The target was a bacterial nucleotide-binding universal stress protein of the UspA family.

Target sequence: MIPKYGTLLYATDLTVNAAHAFRHAVAVARCHDARIVVLHVLPEVEPAMLNYISTVMGEDKLARFELEHKDEVADQIRLRLHQFAKEELADRPEDLEKIAGIEVHHGNAVARILEASDRIDADLIVVGSHGKGRLKYAFLGSVAEKLLRKSHRPVLVVPLND

Starting minibinder: NMTKEERREFIKKVERVIKIVEKRIREIREENKKGDIDTEIIILILELLLEELKELLQELKDMQ

Here is the predicted structure of the unmutated complex.
Amino acid sequence: MIPKYGTLLYATDLTVNAAHAFRHAVAVARCHDARIVVLHVLPEVEPAMLNYISTVMGEDKLARFELEHKDEVADQIRLRLHQFAKEELADRPEDLEKIAGIEVHHGNAVARILEASDRIDADLIVVGSHGKGRLKYAFLGSVAEKLLRKSHRPVLVVPLND
Amino acid sequence: NMTKEERREFIKKVERVIKIVEKRIREIREENKKGDIDTEIIILILELLLEELKELLQELKDMQ
Repeated sequence: MIPKYGTLLYATDLTVNAAHAFRHAVAVARCHDARIVVLHVLPEVEPAMLNYISTVMGEDKLARFELEHKDEVADQIRLRLHQFAKEELADRPEDLEKIAGIEVHHGNAVARILEASDRIDADLIVVGSHGKGRLKYAFLGSVAEKLLRKSHRPVLVVPLND
Repeated sequence: NMTKEERREFIKKVERVIKIVEKRIREIREENKKGDIDTEIIILILELLLEELKELLQELKDMQ
């Protein structure tokens, strides 16, 4: 059976080149009348550093601090992603209706992307070929490479040529 | 609840952890000269934790 694309997961690294990959996701969504879920994954403070802090702050106080501040940061990034989508879709604002959700999670980017793709039953994952830590000699960034190896879902990798 | 000597030793431990966090923030800033947003967020979280640690230190010193 030829698959029907109804749900796209667009994972962004919030770089200046994020618009390029997003536009490809929108183009696919237009063709298939699909919905898009936008995702960003935030890094966490190193476990070794948190261990030092916990020795004096205590595990309970540190955990409450982390929970509160992770939510605050995630909210700010969600607002930023919403504004980014509005700006990119300004020429055809009805496309904003295609944005079904904006998610911000903490942790390992590949793990969070795969988990989100399973939860929303994504038909396609859209990412850029390289992220913020672009390696000069690498053909693909580490996130794109690992997604292609681990995902049981189709992945559209958008080259970062401009 | 702590003895005076236990409080002095705990103050020294808190001061040491503060220095470790300050050093790590400086190292991360040197590595992130391009201003990557995710790294800026990590620095912000560490700075907020540093504020909590400095408040703890001041509270311990005020318990004379």

All structures and binding outcomes here were predicted, with no experimental measurements behind them.

## Variant 1

The binder's second helix received three substitutions: I to F at position 37, L to K at 46 and L to F at 48. I37 had touched target L14 and R80, L46 target V45, and L48 target F65 and H69. Bearing these substitutions, the binder was predicted to bind much less strongly.

Both rings gained contacts, and K46 formed a salt bridge with target E46. However, target V45 lost binder residues 42 and 46, suggesting that charge pairing could not replace hydrophobic packing.

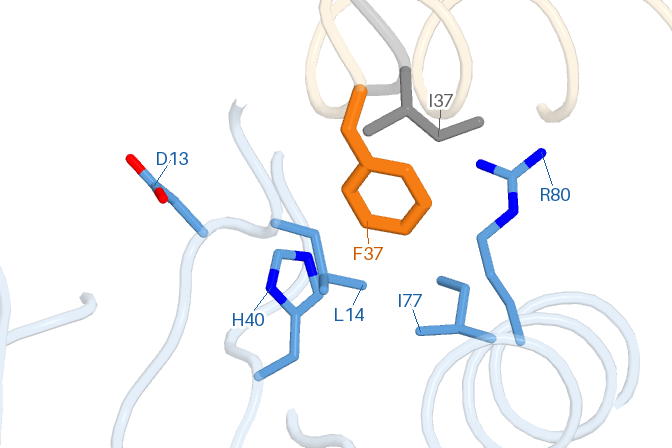
Binder I to F at position 37 near target L14, I77 and R80, with the old side chain gray, the new orange and target residues blue. In every panel, a dashed line is a polar contact in that particular model; the text follows the consensus of the predictions, so the two can differ.

## Variant 2

The substitutions were V to Y at position 14, in the first helix, I to T at 42 and L to V at 49. V14 had met target V56, I42 target P43 through V45, and L49 target I53, M57 and F65. Binding dropped, per the model.

Y14 hydrogen-bonded to the target's V56 backbone, but T42 only grazed P43 and V49 missed M57. The shorter side chains probably left hydrophobic surface uncovered.

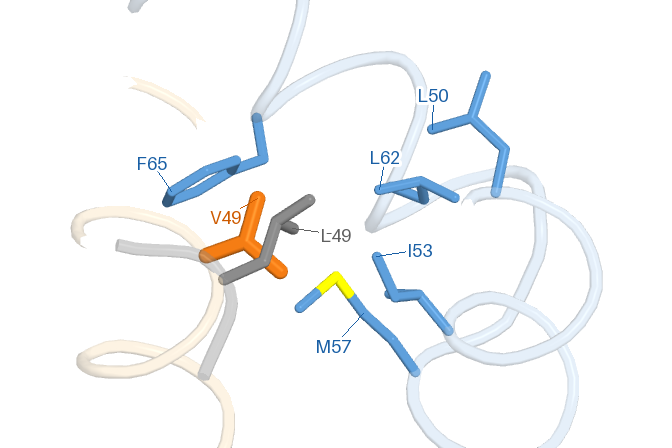
Binder L to V at position 49 near target I53, M57 and F65.

## Variant 3

Next came I to V at position 20, L to A at 46 and E to R at 52. I20, in the first helix, had touched target M49 and Y52; in the second, L46 had touched V45, and E52 both M57 and F65. The model suggested lower affinity than before.

R52 kept its packing partners, but V20 lost target M49 and A46 scarcely reached the target. Thinner packing was a plausible cause.

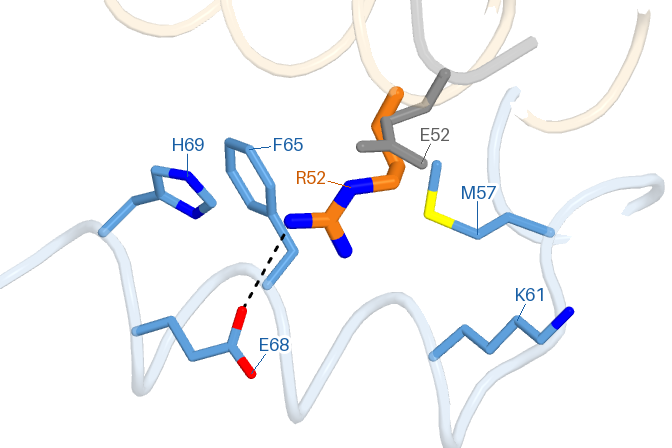
Binder E to R at position 52 near target M57, K61 and F65.

## Variant 4

This variant carried L to Y at positions 46 and 53, and L to H at 56, all in the second helix. These leucines had respectively touched target V45, packed against I53 and M57, and brushed V56. The binder was predicted to bind far less strongly.

No reliable complex emerged. Three polar rings may have fitted the hydrophobic surface poorly.

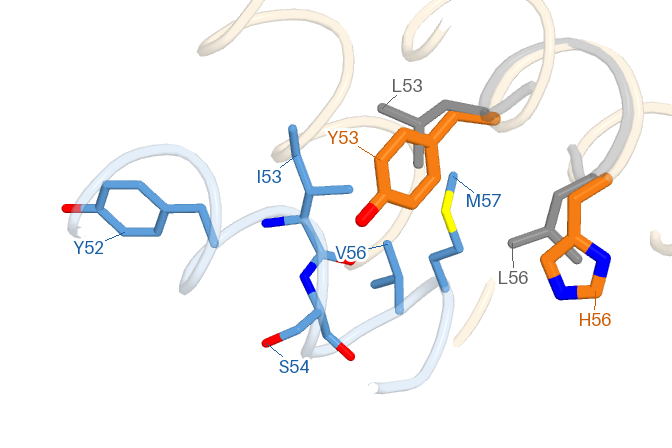
Binder L to Y at 53 and L to H at 56, overlaid on the earlier pose near target I53, V56 and M57.

## Variant 5

The substitutions were F to L at position 10, L to V at 49 and L to M at 53. F10, in the first helix, had rested on target V56, while both leucines had shared I53 and M57. Modelled binding fell.

L10 made no lasting contact, V49 again missed target M57, and M53 exchanged I53 for V56. Binder V17 also left target I53, so poorer coverage there may have mattered.

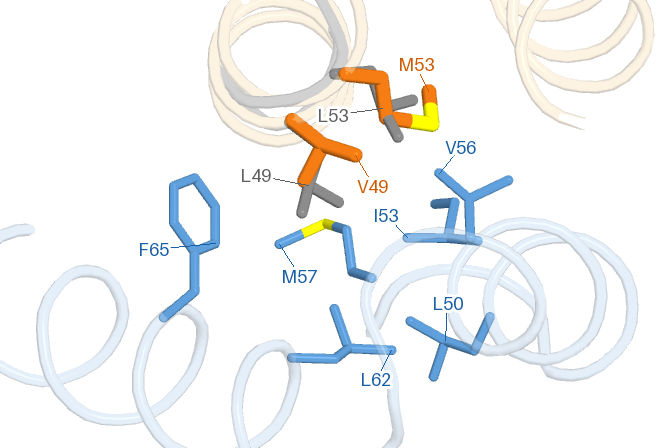
Binder L to V at 49 and L to M at 53 near target I53, V56 and M57.

## Variant 6

Here the binder carried R to K at position 24, L to E at 46 and L to A at 53. R24, in the first helix, had paired with target E46 and touched M49; the leucines had covered V45, I53 and M57. The model put affinity far lower than before.

The binder's placement was uncertain. Its new glutamate might have repelled target E46, while alanine offered little packing surface.

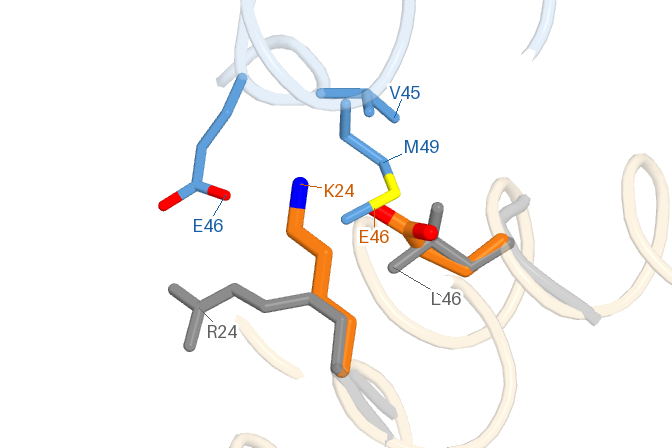
Binder R to K at 24 and L to E at 46, overlaid on the earlier pose near target V45, E46 and M49.

## Variant 7

This variant combined F to L at position 10, I to H at 42 and L to F at 46. The old residues had touched target V56, P43 through V45, and V45, respectively. It bound with roughly unchanged predicted strength, and the starting sequence remained the working design.

L10 reached target V56, H42 hydrogen-bonded to the P43 backbone, and F46 covered V45 and M49. Preserved packing probably made these substitutions tolerable, though added salt bridges elsewhere brought no evident benefit.

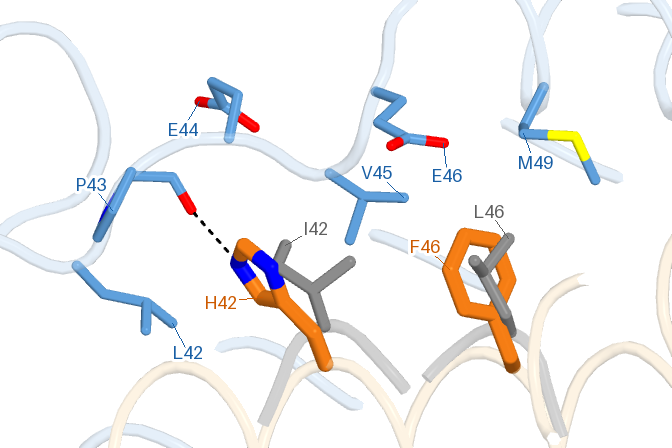
Binder I to H at 42 and L to F at 46 near target P43, V45 and M49.

## Variant 8

The substitutions were R to L at position 24, D to E at 38 and E to Q at 52. R24 had paired with target E46; D38, early in the second helix, had hydrogen-bonded to H40 and paired with K132; E52 had touched M57 and F65. Binding dropped sharply, per the model.

No dependable pose was found. Leucine could not form a salt bridge, and the longer glutamate may have misplaced its carboxylate.

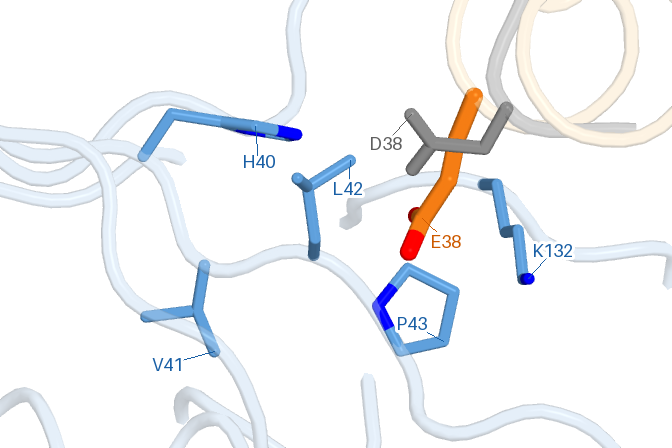
Binder D to E at position 38 near target H40, P43 and K132.

## Variant 9

Next were V to Y at position 17, D to E at 36 and L to I at 46. V17, in the first helix, had nestled among target Y52, I53 and V56; the loop residue D36 had touched K132, and L46 had touched V45. The model suggested much lower affinity.

The complex could not be modelled confidently. Tyrosine may have overfilled the space around valine.

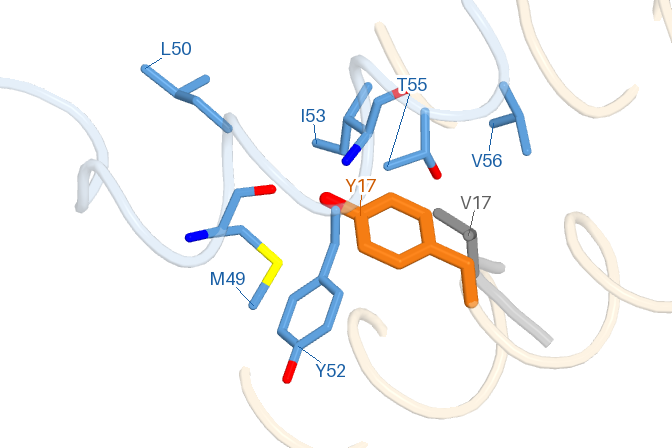
Binder V to Y at position 17, overlaid on the earlier pose near target Y52, I53 and V56.

## Variant 10

The binder received K to L at position 13, L to V at 46 and L to I at 56. K13, in the first helix, had lain against target T55 and V56; L46 had touched V45, and L56 had skimmed V56. It was predicted to bind far less strongly.

No trustworthy contacts were available to explain this, although valine and isoleucine generally suit helices less well than leucine.

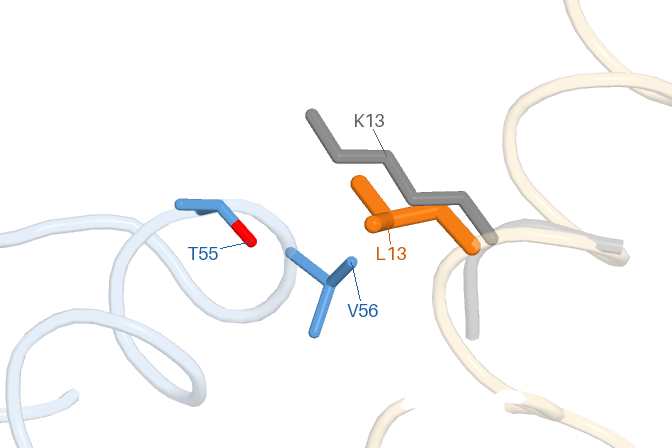
Binder K to L at position 13, overlaid on the earlier pose near target T55 and V56.

## Variant 11

The substitutions were R to K at position 29 and L to F at 48 and 49. R29, in the first helix, had lacked stable contacts; L48 had touched target F65 and H69, and L49 target I53, M57 and F65. Modelled binding held about steady, leaving the working design unchanged.

K29 stayed uninvolved and F48 kept the same partners. F49 additionally reached target L50, L62 and E66, suggesting room for a ring, though without a clear gain.

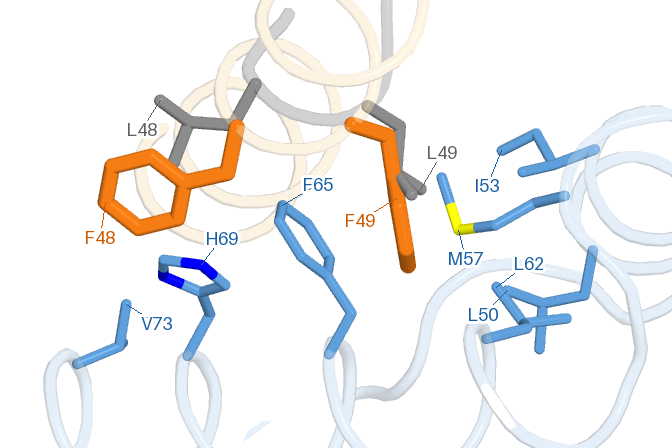
Binder L to F at 48 and 49 near target I53, M57, F65 and H69.

## Variant 12

This variant carried F to R at position 10, K to N at 34 and L to F at 53. F10 had touched target V56, the loop residue K34 nothing consistently, and L53 target I53 and M57. The model left affinity far below the working design's.

R10 hydrogen-bonded to the target's V56 backbone, and F53 added packing on V56. Binder V17 and V21 both lost target I53, perhaps because the ring displaced the first helix.

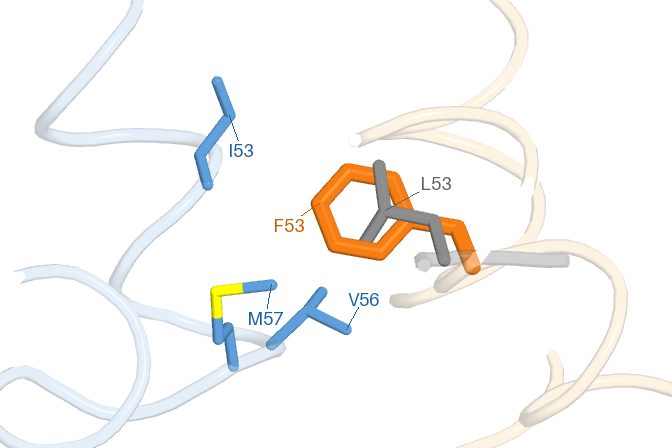
Binder L to F at position 53 near target I53, V56 and M57.

## Variant 13

The substitutions were I to R at position 37, I to V at 45 and L to M at 56. I37 had touched target L14 and R80, I45 had touched V45, and L56 had brushed V56. The binder was predicted to bind less strongly.

Binder V45 kept its contact and M56 packed against target V56 and M57. R37, however, lost L14 and lay close to R80, probably causing charge repulsion.

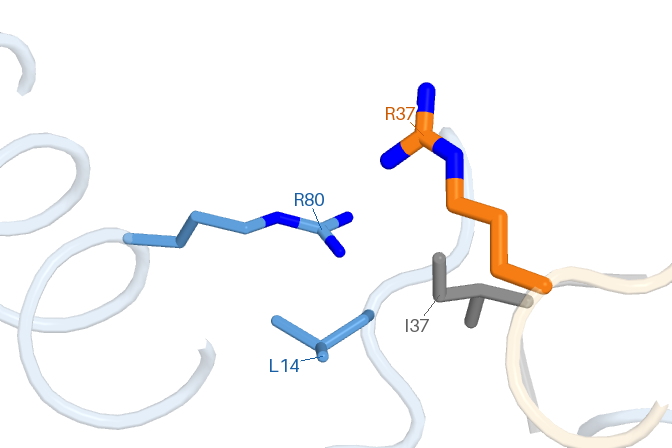
Binder I to R at position 37 near target L14 and R80.

## Variant 14

Next came F to W at position 10, K to T at 13 and L to E at 56. All three old residues had bordered target V56, with K13 also touching T55. Binding stayed about level, per the model, and the working design was retained.

T13 lost steady contact, but W10 covered target T55 and V56, and E56 paired with K61. Gains and losses may have cancelled.

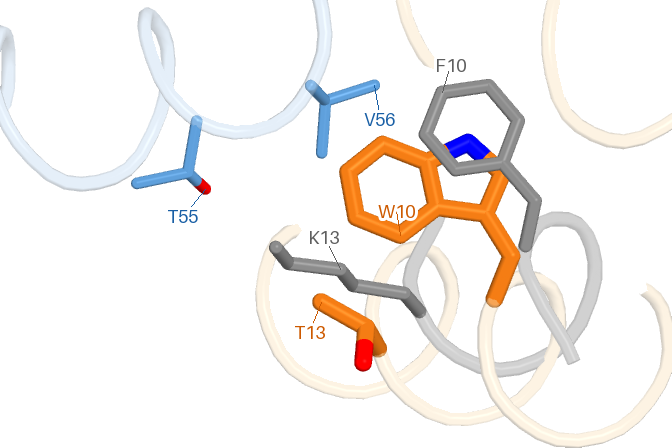
Binder F to W at 10 and K to T at 13 near target T55 and V56.

## Variant 15

The substitutions were I to V at position 20, I to M at 45 and L to F at 48. I20 had touched target M49 and Y52, I45 target V45, and L48 target F65 and H69. The model suggested higher affinity, and this variant became the working design.

V20 and F48 kept those partners, while M45 shifted to target E66 and H69. Methionine's flexible reach may have helped, although no variant isolated its contribution.

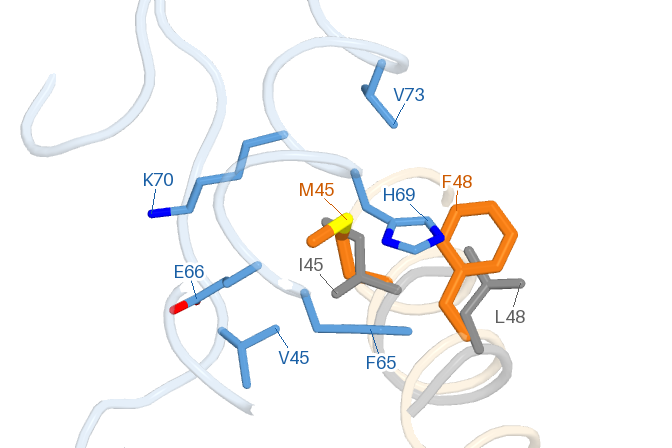
Binder I to M at 45 and L to F at 48 near target F65, E66 and H69.

## Variant 16

The new working design received F to R at position 10, L to F at 49 and L to M at 56. F10 and L56 had bordered target V56, and L49 had touched I53, M57 and F65. The binder was predicted to bind more strongly, and all three substitutions were carried forward.

R10 hydrogen-bonded to the target's V56 backbone, F49 added L50, L62 and E66, and M56 met M57. Fuller packing probably helped, but each substitution had appeared earlier without an overall gain, so context seemed to matter.

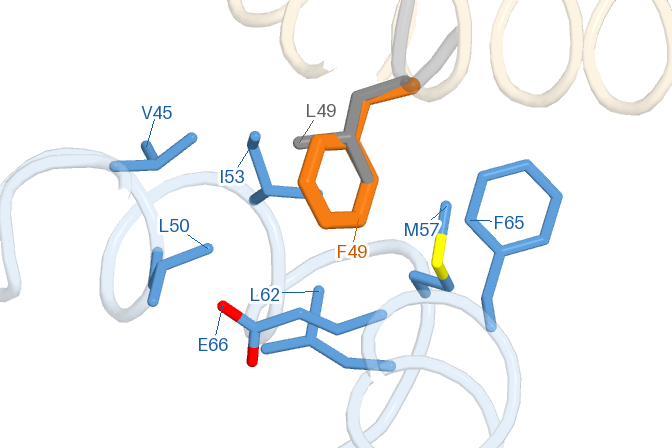
Binder L to F at position 49 near target L50, I53, M57, L62 and F65.

## Variant 17

The substitutions were I to W at position 37, F to Y at 49 and M to Y at 56. I37 had touched target L14, I77 and R80, F49 the patch around I53 and F65, and M56 target M57. Modelled binding dropped steeply.

W37 reached target L81 and F84, and Y49 hydrogen-bonded to E66. Yet both tyrosines lost M57, and binder D38 lost its salt bridge to K132. The bulkier residues may have unseated the second helix.

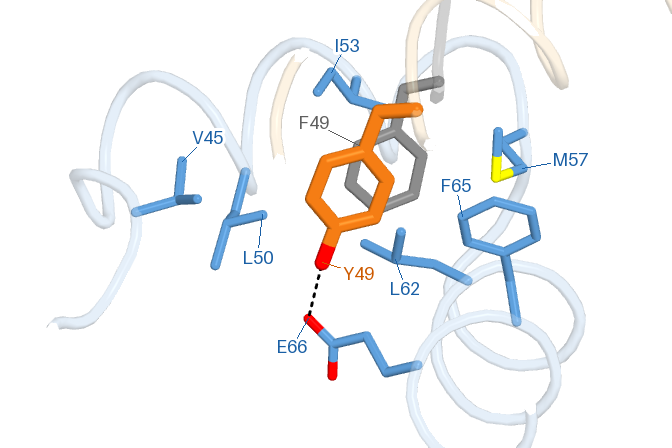
Binder F to Y at position 49 near target I53, M57, F65 and E66.

## The final design

Variant 16 was the best design by prediction, with a confidently modelled interface. It differed from the start by R10, V20, M45, F48, F49 and M56.

Final sequence: NMTKEERRERIKKVERVIKVVEKRIREIREENKKGDIDTEIIILMLEFFLEELKEMLQELKDMQ

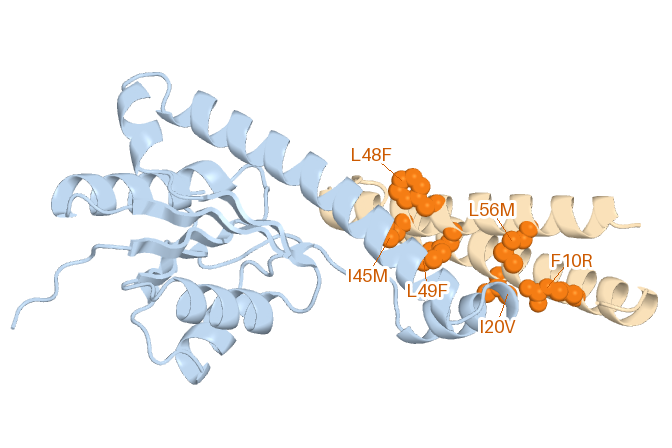
The final complex, with the target pale blue, the binder pale orange and substituted side chains as orange spheres.

The predictions favored hydrophobic coverage of the target's helical surface from M49 to H69. On the binder, this meant compact residues at 14, 17, 20 and 21, flexible methionine at 45 and 56, and phenylalanine at 48 and 49. I37, I42 and L46 extended the packing toward target L14 and V45. Polar contacts came from R10 to the target's V56 backbone, R24 to E46, D36 and D38 to K132, and E52 to K61.

Because substitutions came in groups, individual preferences remained inferences. The predictions disfavored bulky or positive residues at binder position 37, small or charged residues at 46, valine at 49, and every tested replacement of R24 or L53. They also argued against gaining new contacts at the expense of established packing on target V45, I53 and M57.